Designing an antibody Fv against a bacterial peroxiredoxin

A leucine sits on a short helix of the target, a bacterial thioredoxin-dependent peroxiredoxin, with a strand just before it and a pair of loop glycines just after.

The target sequence: MTSLSVGDKAPHFVLPSNDEQEISLLALGGSKIVLYFYPKDDTSGCTAEAINFSSLKADFDEESTILIGISPDSIASHKKFHQKHNLSITLLADESKEVLKSYDVWKEKSMFGKKYMGVVRTTFLIDEKGIIAQIWKPVTLKNHAQSVLKMVKSLKQ

The starting Fv: VH: EVQLVESGGGLVQPGRSLRLSCAASGFTFSNDYMHWVRQAPGKGLEWVSGITDDGSYKGYADSVKGRFTISRDNAKNSLYLQMNSLRAEDTALYYCAKTSASGGGPPLGLVVWGQGTMVTVSS VL: DIQMTQSPSSVSASVGDRVTITCRATQGPLALVAWYQQKPGKAPKLLIYANRRLQSGVPSRFSGSGSGTDFTLTISSLQPEDFATYYCQQQGYLPLTFGGGTKVEIK

Predicted structure:
Amino acid sequence: MTSLSVGDKAPHFVLPSNDEQEISLLALGGSKIVLYFYPKDDTSGCTAEAINFSSLKADFDEESTILIGISPDSIASHKKFHQKHNLSITLLADESKEVLKSYDVWKEKSMFGKKYMGVVRTTFLIDEKGIIAQIWKPVTLKNHAQSVLKMVKSLKQ
Amino acid sequence: EVQLVESGGGLVQPGRSLRLSCAASGFTFSNDYMHWVRQAPGKGLEWVSGITDDGSYKGYADSVKGRFTISRDNAKNSLYLQMNSLRAEDTALYYCAKTSASGGGPPLGLVVWGQGTMVTVSS
Amino acid sequence: DIQMTQSPSSVSASVGDRVTITCRATQGPLALVAWYQQKPGKAPKLLIYANRRLQSGVPSRFSGSGSGTDFTLTISSLQPEDFATYYCQQQGYLPLTFGGGTKVEIK
């Protein structure tokens, strides 16, 4: 059972960024937000996702849409990851995993004989009123950033 | 017509308390984030506090944190600012403002402002 | 906290002049900037949001530009009703912060 569906109000959050600033939905109110959750900095899939979103940042800006990535990594990890790949998007550190849990993306995973907790790669599109307009869960990485942009463009005023 | 009307300002001595109110009309108040912004006489604008549509999160400027409390009553279409331990530097015109999400307006920005209510803190 | 450094603090201009006002944020990539006009005794009025988007009902002689840390409001041909004080505001980082203001005065 997921706790979030299209039409639900996005859970509020306050998290530190790679720029060491506090980011909250209160400050971002009135904009569209692409909020994507990923497992870990500087792994091949997560790196490809971040680079792809960064490459489209100007197009998202044209649509008055803010791009934010969230993982359980530290601020220090996010700063290193951001600098290493010359990323242009904002990365939020959720070390406590409380925001991951409120968005229902912190899940038990298993491999043969082994269980662990991790992030289900998920993207939310949040509209200007703070309402979830689209969910990609789980994310298939191929063309994901472009598919999100296409959905943002299809949302008319 | 969308309106915000502030009240509750006045002259008070340092260390005392005051409660400001903002009455909202012409829109669905419970859907919007609300803010207080103040302006000292002859000075610029300073954000004071903000509150989410359901009141679940509240933000404050460092200068007022611990002394001021923002709240809302969505059943009464009202926003409040409880101001305790007032100081001379809190003297300002206090505006109530909202972000534009309702009515189809574009994102970001404080699109609707009240007329302000004056708070003077003087011994 | 993100500080917004606005310049100039004032400008004297004539009707028809092009006026440019700048704001610089101490840090950037999430800072979206709004611009407000305020006339004496009145509440601020939103002109520009999300760096360059024109608020409904605002004349097209107003434009916004910039990204990252550097932002500009331009009035292409100043009109008599444009003599006012202008403020930038970043939104994206708490606390929300305003620039110090630019007073546009008649020469």

That leucine is L26. Binder residues carry VH or VL, and all others belong to the target. Numbering runs sequentially along each chain. All structures and effects on binding described here come from computer prediction, with nothing measured at the bench. Each step edits the baseline, the best design so far.

1. What does R to I at VL position 53 do for a starting design that has no reliable pose, and so no contacts to speak of? The ranking hardly moves, and the edit is dropped. The isoleucine only grazes S64, apparently too little to matter.

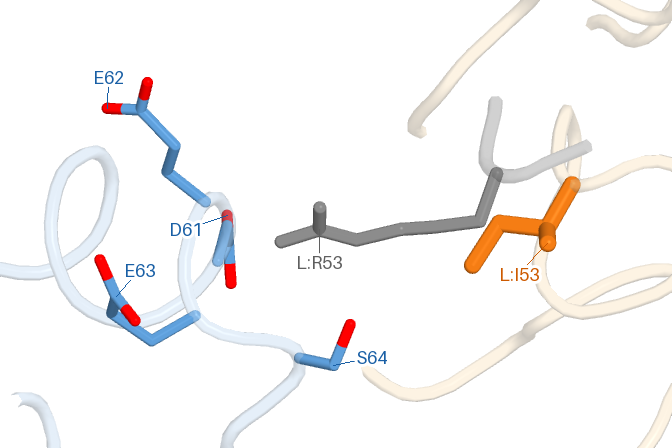
R to I at VL position 53 near target D61, E62, E63 and S64, with the old side chain gray, the new one orange and target residues blue. Only one of the repeated predictions is pictured each time, with dashes for its possible hydrogen bonds; the discussion ignores those that don't recur across predictions.

2. What about two aromatic rings, G to Y at VH position 50 and L to F at VL position 32, where neither old residue has a settled partner? The design ranks worse, so the baseline stands. Its pose remains uncertain, leaving no contacts to explain the loss.

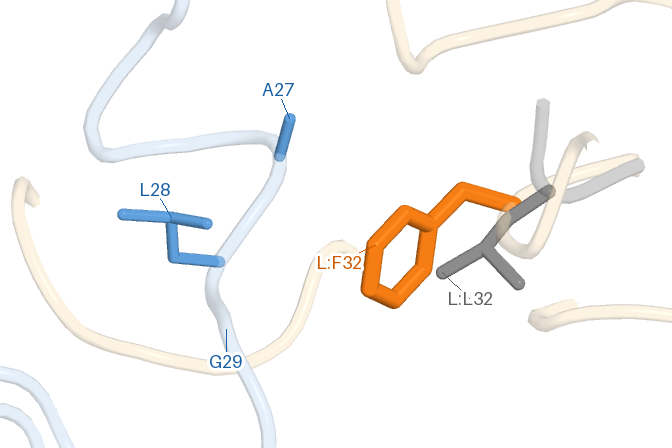
L to F at VL position 32 near target A27, L28 and G29, with the old binder laid onto the new pose.

3. Does T to I at VH position 52, likewise without a known partner, make a difference? Predicted affinity is higher, and this becomes the baseline. The Fv now takes a definite pose, with the isoleucine against H12 and L26. Trading a hydroxyl for more hydrocarbon probably suits the leucine and the histidine ring.

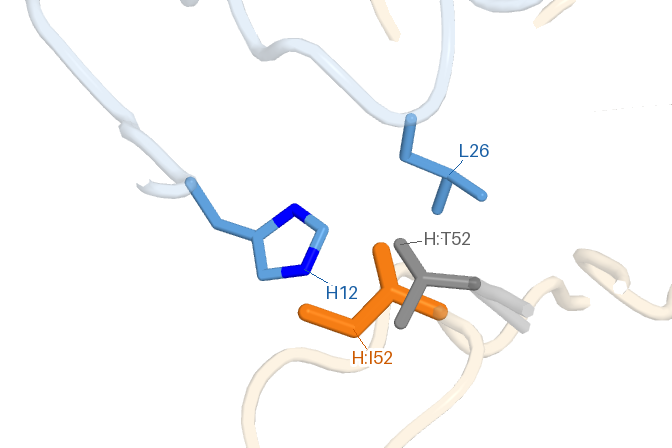
T to I at VH position 52, with target H12 and L26.

4. What follows from Y to E at VH position 33, L to Q at VL position 30 and L to H at VL position 96? VH Y33 rests on L26 and G29, VL L30 on I23, I66, I68 and T90, and VL L96 on A27. The predicted loss is large, and all three are discarded. The pose is uncertain again. Polar groups likely fit these mostly nonpolar surfaces poorly, though no single edit can be blamed.

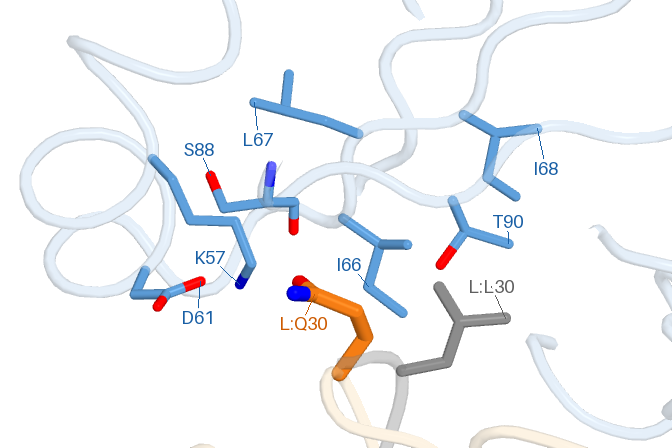
L to Q at VL position 30 near target I66, I68 and T90, with the variant laid onto the earlier design's pose.

5. How do T to V at VH position 99, L to P at VH position 108 and P to R at VL position 29 fare together? The threonine has no consistent partner, the leucine brushes G29 and G30, and the old proline lightly meets D19, K57, S88 and T90. The modelled interface improves greatly, and all three are kept. Their own contacts explain little: the valine has none, the new proline brushes the same glycines, and the arginine just reaches D19 and K57. Elsewhere, VH P106 settles against L25 and VL Q91 against G29, so the benefit may come through loop shape.

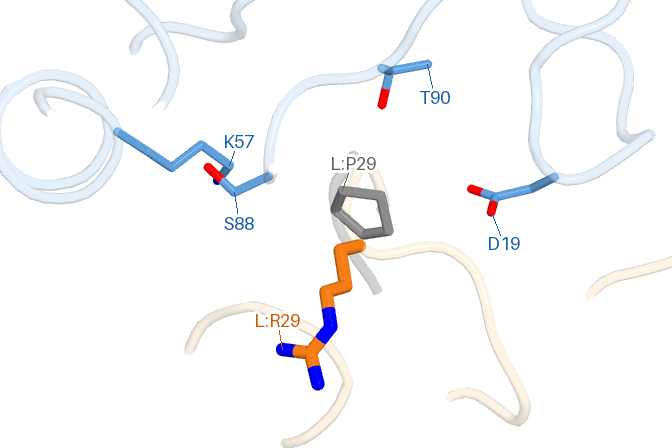
P to R at VL position 29, with target D19, K57, S88 and T90.

6. What happens in VH with N to S at position 31, Y to F at position 33 and I to V at position 51? The asparagine skims K9, the tyrosine lies against L26, and the isoleucine grazes that same leucine. Predicted affinity is lower, and the baseline stays. The serine loses K9, the phenylalanine meets L25 and L26, and the valine still grazes L26. VL L30 also leaves I68, and VL Q91 leaves G29, suggesting an unfavorable shift of the Fv.

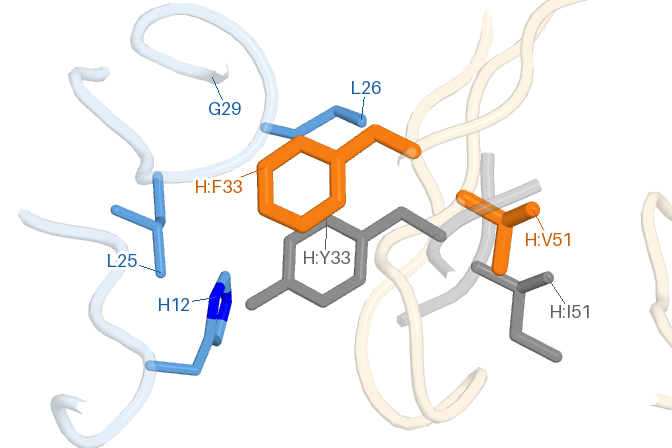
Y to F at VH position 33 and I to V at VH position 51, with target H12, L25, L26 and G29.

7. Where do G to R at VH position 105 and R to K at VL position 53 lead? The glycine skims K129 and G130, while VL R53 forms a salt bridge with E128 but sits near the positive K32. The pair ranks better and joins the baseline. VH R105 takes over the bridge and hydrogen-bonds to the L155 backbone, while VL K53 bonds to the E62 backbone. Nearby contacts rearrange, with VH P106 moving onto E128. Pairing E128 with less repulsion from K32 is a plausible reason, though neither edit is tested alone.

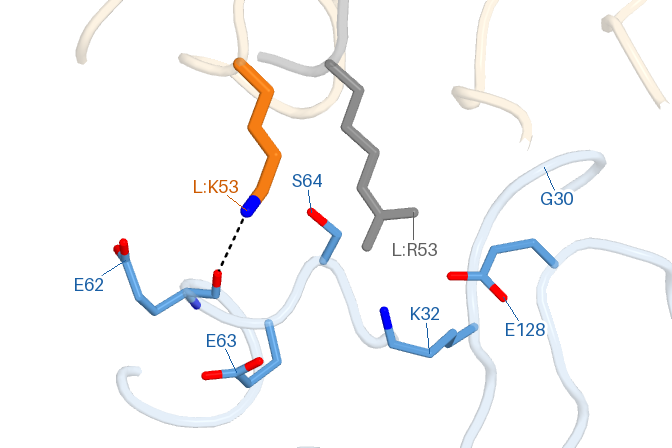
R to K at VL position 53, with target K32, E62 and E128.

8. What of Y to F at VH position 33, L to Y at VL position 30 and Y to V at VL position 93? VH Y33 covers L25, L26 and G29, VL L30 now has no stable contact, and VL Y93 hydrogen-bonds to D19 while lying on Q21 and I23. The design ranks far worse and is set aside. The phenylalanine keeps its predecessor's partners, and VL Y30 bonds to S17 and D19 and meets Q21, I23 and T90. The valine retains only Q21, however, and VL L94 loses its backbone bond with E22. The new tyrosine seemingly cannot make up for a disturbed VL CDR3.

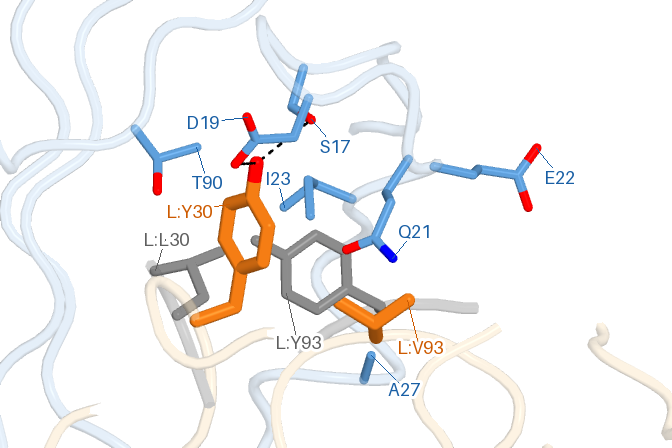
Y to V at VL position 93 and L to Y at VL position 30, with target S17, D19, Q21 and I23.

9. And Y to F at VL position 93 alone, where the tyrosine engages D19, Q21 and I23? The modelled interface deteriorates, so tyrosine stays. The ring still covers Q21 and I23, but the D19 bond is gone, as are those from VL D1 to Q21 and VL L94 to E22. The hydroxyl appears to help hold this region against the target strand.

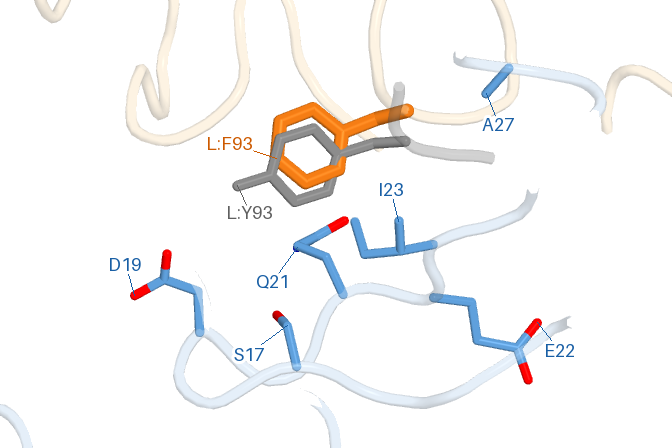
Y to F at VL position 93, with target D19, Q21, E22 and I23.

10. Does P to V at VH position 107 matter, given that the proline only brushes G30? It brings a predicted gain and is carried forward. The valine merely skims G29 and G30, so contacts do not explain the result. Removing proline's backbone constraint may let the loop sit more comfortably.

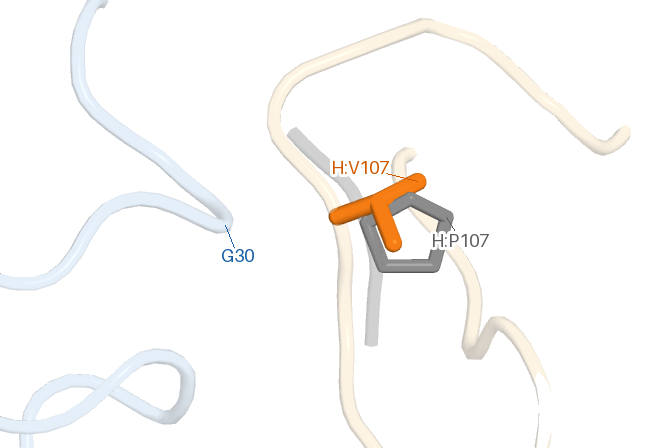
P to V at VH position 107, with target G30.

11. How does VH respond to V to R at position 99, V to P at position 107 and P to V at position 108? In that order, the old residues rest on G29, skim G29 and G30, and lie against G30 and S31. Predicted affinity is much lower, and the baseline holds. The arginine bonds to the backbone of L26, A27 and L28. VH P107 bonds to the G30 backbone and meets E128 and K129, while VH V108 loses touch. Bonds from VL G92 to S24 and A27 and from VL D1 to Q21 disappear. The bulky arginine may displace VL, but this step also reverses the previous edit.

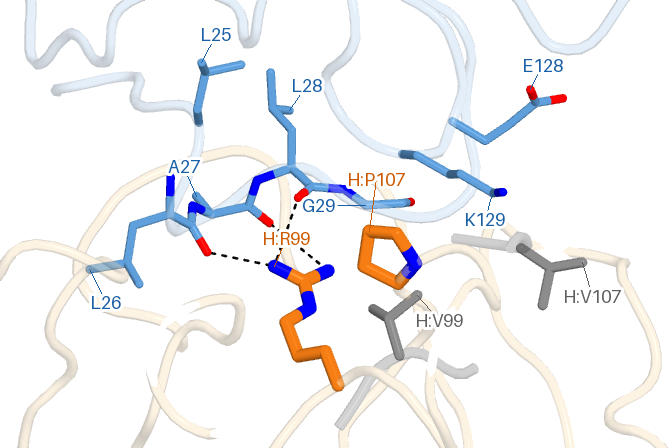
V to R at VH position 99 and V to P at VH position 107, with target L26, A27, L28, E128 and K129.

12. What comes of G to E at VL position 92, whose backbone hydrogen-bonds to those of S24 and A27? Predicted affinity is about level, and glycine remains. Those bonds are lost, along with the contact of VL L94 with S24, but the glutamate leans on I66, which perhaps compensates.

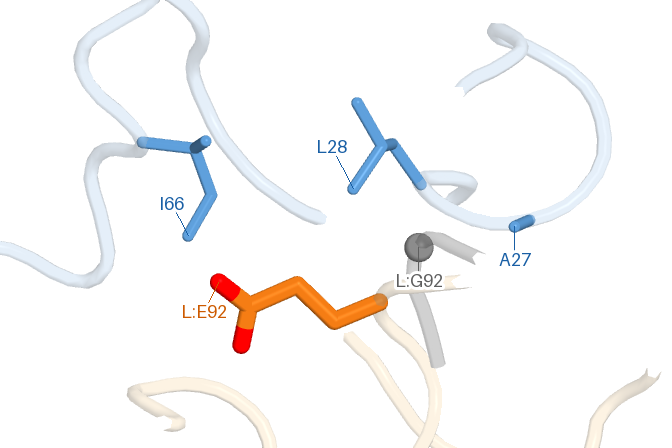
G to E at VL position 92, with target A27, L28 and I66.

13. What does I to V at VH position 51, at the fringe of L26, do on its own? The design ranks much the same and is not adopted. Valine keeps the faint contact. This hints that the loss in step 6 owes more to the other edits, although the baseline has since changed.

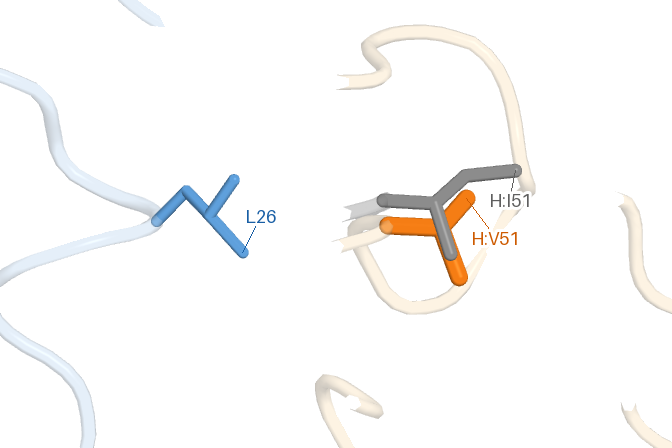
I to V at VH position 51, with target L26.

14. What is the effect of G to T at VH position 104 and R to F at VL position 52, where the glycine has no regular partner and the arginine grazes E62? The modelled interface is about as good as before, and the baseline is retained. The threonine finds no partner, and the phenylalanine lies against D61 and E62, acidic residues that probably offer a nonpolar ring little.

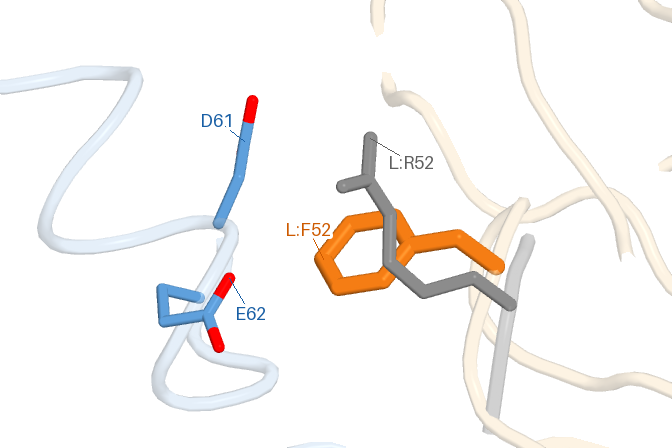
R to F at VL position 52, with target D61 and E62.

The best design is the one from step 10, which ranks far better than the start and has a confidently predicted interface. It carries VH I52, VH V99, VH R105, VH V107, VH P108, VL R29 and VL K53.

Its sequence: VH: EVQLVESGGGLVQPGRSLRLSCAASGFTFSNDYMHWVRQAPGKGLEWVSGIIDDGSYKGYADSVKGRFTISRDNAKNSLYLQMNSLRAEDTALYYCAKVSASGGRPVPGLVVWGQGTMVTVSS VL: DIQMTQSPSSVSASVGDRVTITCRATQGRLALVAWYQQKPGKAPKLLIYANRKLQSGVPSRFSGSGSGTDFTLTISSLQPEDFATYYCQQQGYLPLTFGGGTKVEIK

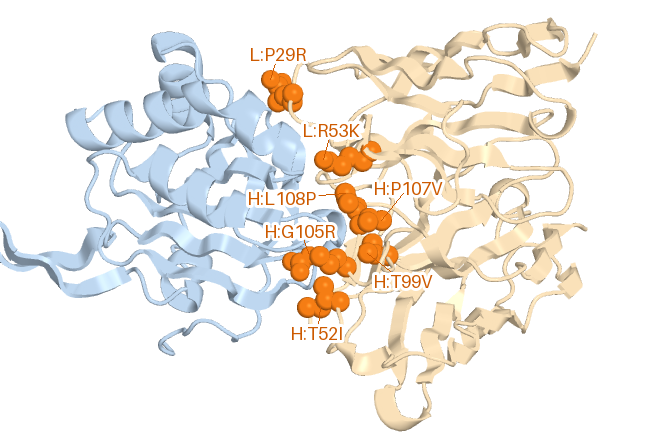
The final complex, with the target pale blue, the binder pale orange and side chains that differ from the start as orange spheres.

So what does this target want? The predictions favor nonpolar and aromatic cover for L26, from VH I52 together with VH Y33, VH H35 and VH Y57, while VL L94 and VL L96 cover A27. Along the strand they favor tyrosine at VL position 93, with its ring on Q21 and I23 and its hydroxyl reaching D19. Against G29, G30 and S31, the preferred set is compact: valines at VH positions 99 and 107 and proline at VH position 108. Opposite charges line the rim, with VH R105 at E128, VL R29 at D19 and VH D53 at K9, though none is tested alone.

The predictions argue against making the nonpolar contacts polar all at once, removing the VL Y93 hydroxyl, or combining arginine at VH position 99 with a shifted loop proline. They also caution that added hydrogen bonds need not raise predicted affinity when contacts elsewhere give way.